# Tuning a nanobody against a MarR family protein

The target is a MarR family protein from Natrialbaceae: MPEQLPEKVADEPPAARLVYLALEDGPMTVEEIVDCTGLSKKSIRDSGRLLENKGVLEIKTHPRDARKGQYRRHRSSW

The starting nanobody, numbered sequentially along the chain: QVQLVESGGGLVQVGGSLRLSCVVSGSISVLLLMGWYRQAPGKRREMVADIGPLGGATYAGSVKGRFTISRDNAKKTSYLQMNNVKPEDTGVYYCRLRRAKSYWGQGTQVTVSS

In silico complex, binder last:
Amino acid sequence: MPEQLPEKVADEPPAARLVYLALEDGPMTVEEIVDCTGLSKKSIRDSGRLLENKGVLEIKTHPRDARKGQYRRHRSSW
Amino acid sequence: QVQLVESGGGLVQVGGSLRLSCVVSGSISVLLLMGWYRQAPGKRREMVADIGPLGGATYAGSVKGRFTISRDNAKKTSYLQMNNVKPEDTGVYYCRLRRAKSYWGQGTQVTVSS
């Protein structure tokens, strides 16, 4: 991977690493992450919770649809 | 700044082959979904093929069995191998990179002649 992953992410499962890398450009919904990675929704949600627990990712309500989660890198991980 | 540059377009005879390339440049760590779309005169832009970061490929029914999409992550490049081309394959072919938003190339013309 061209970008060096943070220590908190580097040893995580491949799916979690891919989810983190996908968010480089900005926030995404689960559906958008599915579309651009091919990971299952379950894998993305599991990875999201894992990364959120480590403080490198946050999951917020989508500003235009409260039923959707929006995944983004935590600003301090920039 | 992310840029996509297509190459390999041109004139090809019916039944012939052509290989398109799309090189991605700019400050990004990983390519995600890459794809090829095409637009014939008077028609909507349509998907031709997609390939994900894990290698899974999807094709439009009209090109399945004739076209092959591939990618080289080290070169940040996707390829579209077009075999057994038909007149209906004529159009402008656009490379797409899908991340949080989509990035598009400017297109390369493919013209199939008899």

Every structure and outcome here is a computed prediction, with no experiment behind it.

## CDR1 and CDR3 at the acidic patch

Q: Would the nanobody bind better or worse after S29N/R99Y/A100I?

A: Worse, the prediction says. In the reference, our best design so far, S29 in CDR1 hydrogen-bonds to target E3 and E24. In CDR3, R99 forms salt bridges with target E24 and D25, while A100 rests against target D25 and M28. The variant cannot be placed reliably, so its contacts offer no explanation.

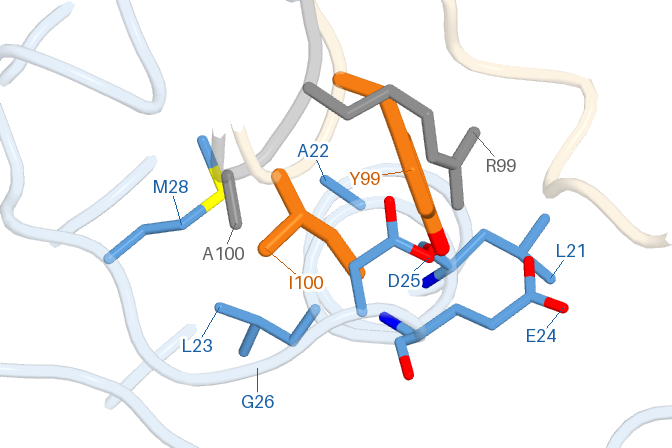
R99Y and A100I overlaid on the reference pose near target E24, D25 and M28, with old side chains gray, new ones orange and target residues blue. Each close-up shows one of several predicted models, with close polar atoms joined by dashes; the description keeps to bonds found in a majority of the models.

Q: Is the S29V/R99L/Y103R variant predicted to bind more strongly?

A: No, it appears weaker. Valine and leucine cannot reproduce the polar side-chain contacts of S29 and R99, while CDR3's Y103 only grazes target D25 to begin with. With no dependable pose, the cause stays open.

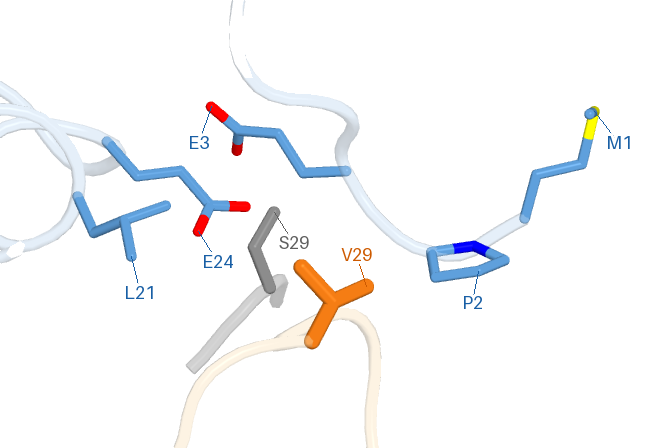
S29V beside target E3, L21 and E24.

Q: Say we engineer R98K into CDR3. Gain, loss, or no real change?

A: No real change in predicted binding. Lysine keeps the positive charge and still leans on target D35, but arginine's salt bridge to it is gone. That bridge seems dispensable here.

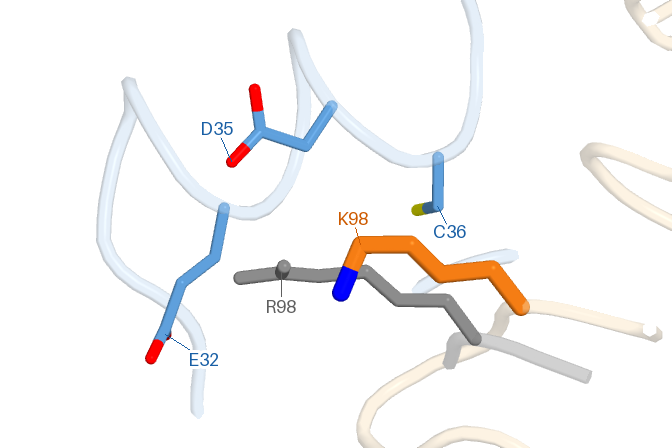
R98K with target E32, D35 and C36.

Q: Would binding be better or worse after R98I/A100Y?

A: Worse, according to the model. Isoleucine removes the charge facing target D35, and tyrosine puts a ring where alanine meets target D25 and M28. Either could matter, but the pose is too uncertain to tell.

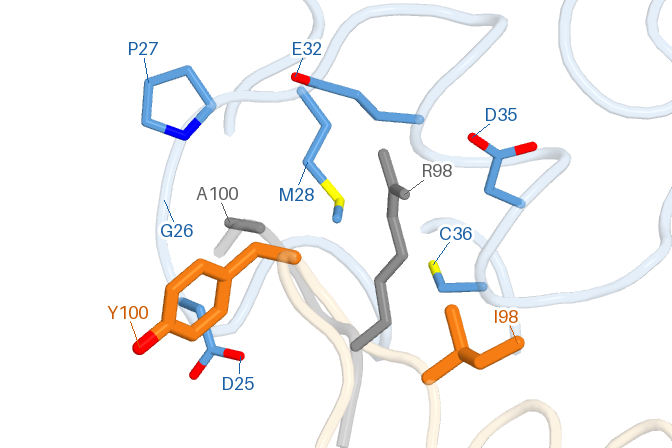
R98I and A100Y near target D25, M28 and D35.

Q: Is R98W/A100Y predicted to bind more strongly?

A: No, much more weakly, and again without a trustworthy pose. It differs from the previous variant only at binder position 98, which suggests that bulky tryptophan suits the spot by target D35 even less than isoleucine does, at least alongside Y100.

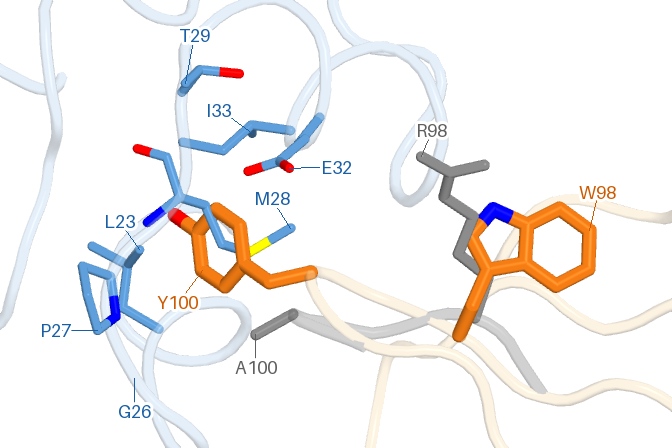
R98W and A100Y overlaid on the reference pose near target P27, M28 and E32.

## CDR2 and CDR1 around target C36

Q: Say we put P53Y into CDR2. Gain, loss, or no real change?

A: A large predicted gain, and this becomes the reference. Tyrosine keeps proline's contacts with target L18 and T37 and adds a backbone-to-backbone hydrogen bond with target C36. Binder L54 gains packing and its own backbone bond with target T37, and binder L32 reaches target M28. Proline lacks an amide hydrogen and restricts the backbone, so replacing it plausibly lets the loop pair with the target's main chain.

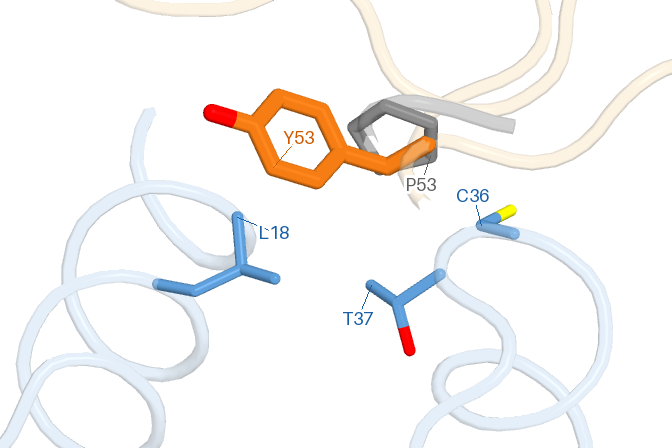
P53Y among target L18, C36 and T37.

Q: Would the nanobody bind better or worse after S29D/L32D?

A: Far worse in the prediction, with no convincing placement. In the reference, S29 hydrogen-bonds to target E24 and L32 nestles against target A22, M28 and C36. One aspartate would bring negative charge close to a glutamate and the other into a greasy patch, so both are suspects.

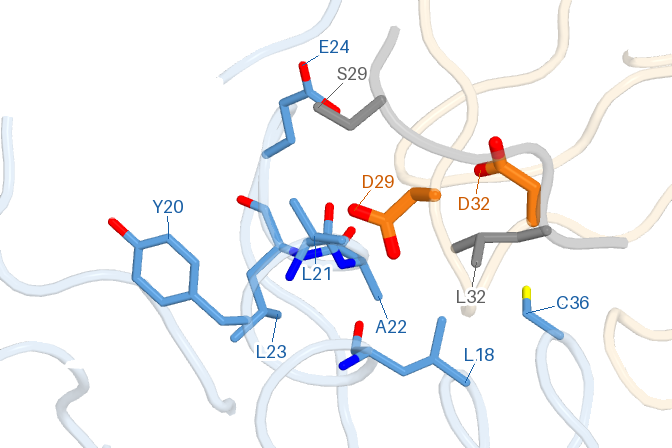
S29D and L32D overlaid on the reference pose near target A22, E24 and C36.

Q: Is Y53V/L54S/K101L predicted to bind more strongly?

A: No, it appears far weaker. The reference's Y53 and L54 together cover target L18 and T37 through L39, whereas CDR3's K101 just brushes target D25. Shrinking both CDR2 side chains probably sacrifices packing, though the unresolved pose cannot confirm it.

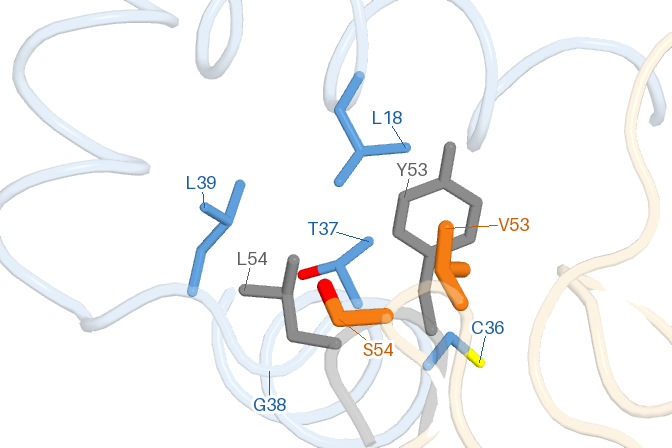
Y53V and L54S beside target L18, T37 and L39.

## The three loops from target E24 to G38

Q: Say we introduce S29Y/Y103F. Gain, loss, or no real change?

A: A large predicted loss. Y29 gives up serine's hydrogen bonds to target E3 and E24 and only skims target P2. F103 lacks the hydroxyl that bonds to target D25. Elsewhere, binder R98 swaps its salt bridge from target D35 to E32, L32 loses target M28, and R99 loses a bond to target L21's backbone. The interface seems to shift, though neither mutation can be singled out.

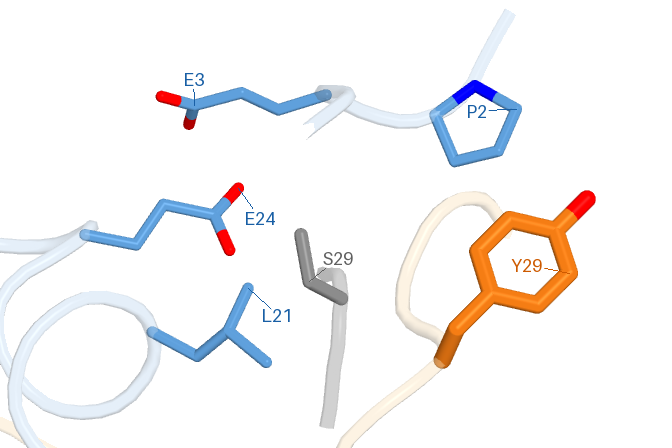
S29Y with target P2, E3 and E24.

Q: Would binding be better or worse after I28L/G52Q/A100K?

A: Better, by prediction, and all three carry forward. G52 in CDR2 hardly meets the target, but glutamine hydrogen-bonds to the backbone of target V34 and D35 and lies along C36, T37 and G38. K100 trades alanine's packing at target D25 and G26 for a bond to target P27's backbone. CDR1 position 28 stays peripheral, and a few contacts elsewhere fade. Glutamine's added reach is an appealing explanation, but it is never tested alone.

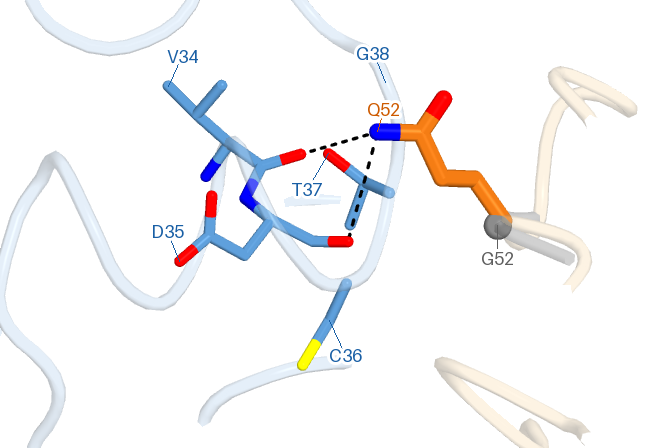
G52Q beside target V34 through G38.

Q: Is V30I/R99M predicted to bind more strongly?

A: Yes, and it becomes the reference. I30 in CDR1 keeps valine's contact with target L21. M99 rests against target D25, giving up arginine's salt bridges to E24 and D25 and its bond to A22's backbone. Meanwhile binder R98 settles against target C36, and K100 against target G26 and P27. Closer packing may outweigh the bridges, which often contribute little when exposed to water; the two mutations share the credit.

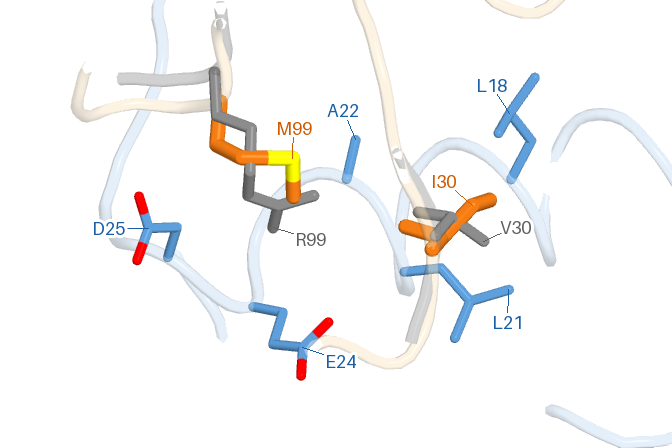
V30I and R99M near target L21, E24 and D25.

## The CDR1 edge

Q: Say we revert position 28 with L28I. Gain, loss, or no real change?

A: No real change is predicted, so L28 stays. Leucine lies against target E24 and isoleucine only grazes it, suggesting that this contact contributes little.

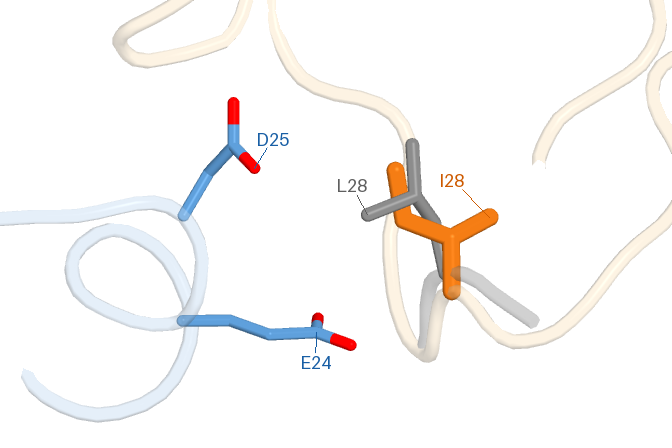
L28I beside target E24 and D25.

Q: Would the nanobody bind better or worse after S29A?

A: Neither: it is expected to be similar, and S29 stays. Alanine loses the hydroxyl's bonds to target E3 and E24, keeps the backbone bond to E24, and touches target P2 and Q4. Since every larger replacement here belongs to a weaker variant, small size may matter more than the hydroxyl.

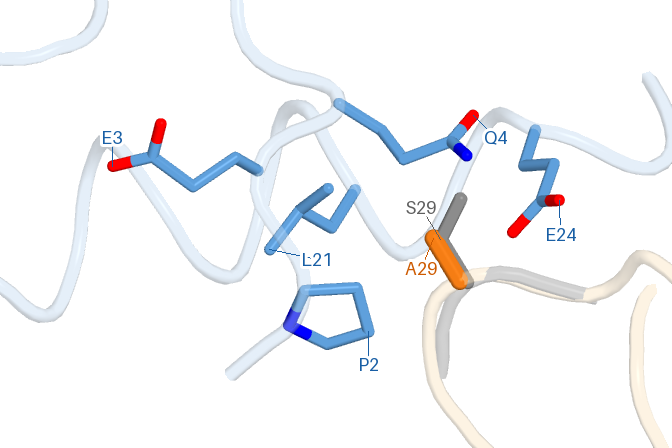
S29A among target P2, E3, Q4 and E24.

## The leucines of CDR2 and CDR1

Q: Is L28I/L54F/R98K predicted to bind more strongly?

A: No, it appears much weaker. F54 still meets target L18 and L39 but loses leucine's packing and backbone bond with T37. K98 drops the bridge to target D35 and scarcely reaches C36, I28 eases off target E24, and binder Q52 loses target G38. L28I and R98K are each neutral alone, the latter in an earlier design, so L54F is the leading suspect.

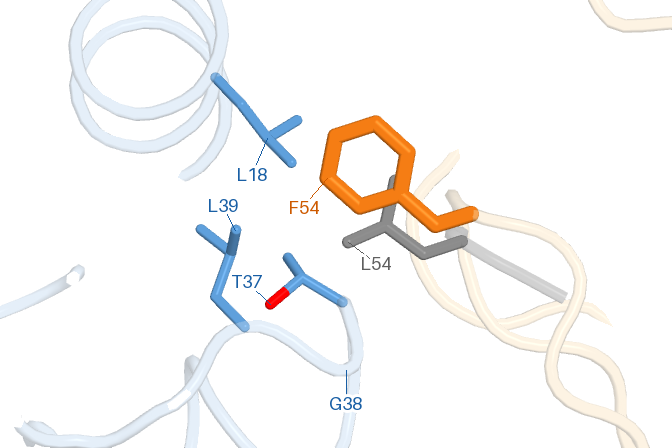
L54F with target L18, T37 and L39.

Q: Say we combine L54F/R98K/M99R. Gain, loss, or no real change?

A: A large predicted loss. R99 restores the salt bridges to target E24 and D25, yet F54 again loses target T37 and K98 loses target D35. Binder S29 and Q52 also shed bonds, to target E24 and D35 respectively, and binder L32 leaves target M28. The recovered bridges apparently cannot make up for the shared L54F/R98K pair.

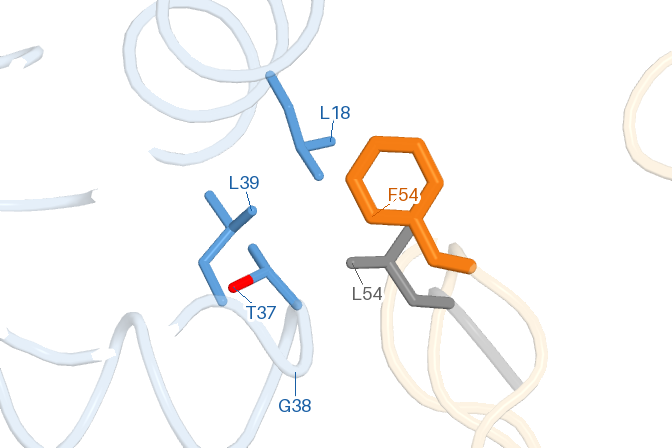
L54F beside target L18, T37, G38 and L39.

Q: Would binding be better or worse after L32R?

A: Far worse, the model says. Arginine gains a salt bridge to target D25 but abandons leucine's seat on target A22, M28 and C36. Binder S29 loses a bond to target E24, while L33 and Q52 lose packing with target C36 and T37 respectively. This lone mutation argues that position 32 needs hydrophobic packing, even with acidic residues nearby.

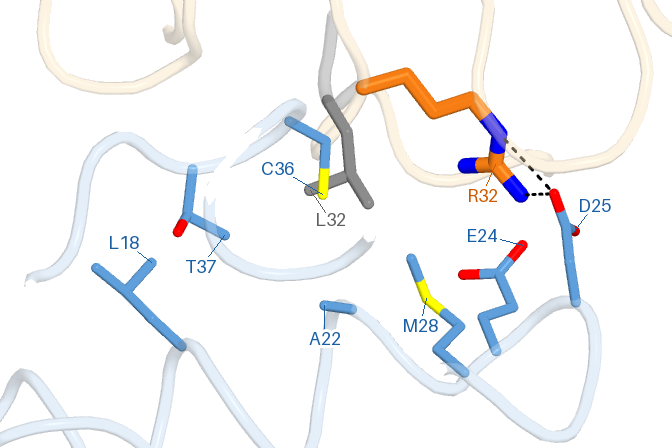
L32R near target A22, D25, M28 and C36.

Q: Is S29A/L54H predicted to bind more strongly?

A: No, it appears far weaker. A29 keeps only its backbone bond to target E24. H54 retains target L18, L39 and the backbone bond to T37, but no longer packs against T37. Because S29A alone is neutral, histidine is the likely cause: its flat, polar ring probably fits this nonpolar spot less well than leucine.

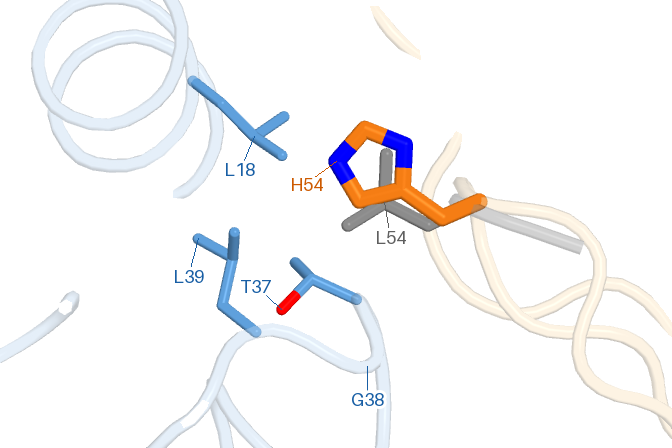
L54H among target L18, T37 and L39.

## What the target wants

The best design carries I28L/V30I/G52Q/P53Y/R99M/A100K, has a confidently modelled interface, and is predicted to bind far better than the start.

Its sequence is: QVQLVESGGGLVQVGGSLRLSCVVSGSLSILLLMGWYRQAPGKRREMVADIQYLGGATYAGSVKGRFTISRDNAKKTSYLQMNNVKPEDTGVYYCRLRMKKSYWGQGTQVTVSS

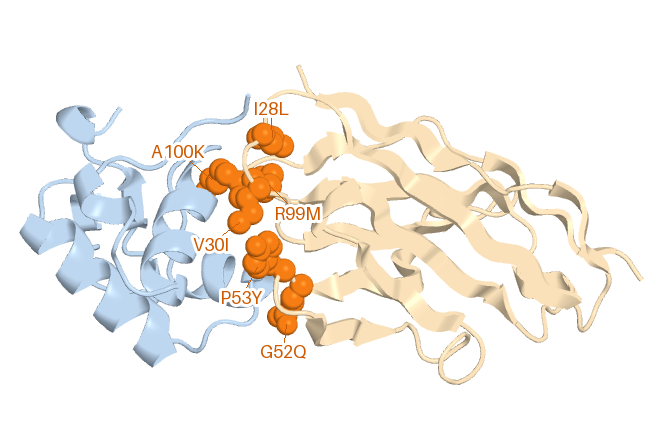
The final complex, with the target pale blue, the nanobody pale orange and side chains changed from the start as orange spheres.

The predictions favor a CDR2 that lies closely along target V34 through L39. That means Q52 reaching the target's backbone, tyrosine over proline at 53, and leucine at 54, with the last two covering target L18 and pairing main chain to main chain with C36 and T37. Variants with serine or a ring at 54 all fare much worse.

In CDR1, they favor leucine at 32 against target A22, M28 and C36, supported by binder I30 on target L21 and binder L33 on target C36. Position 29 seems best kept small, while 28 accepts leucine or isoleucine.

In CDR3, the favored arrangement has R98 facing target D35, K100 reaching target P27 and E32, and M99, K101 and Y103 around target D25. Variants with a hydrophobic residue at 98 or 100 come out weaker, though none isolates the effect. Above all, the predictions argue against charge at binder position 32 and against giving up close packing for a salt bridge, however inviting the target's acidic surface looks.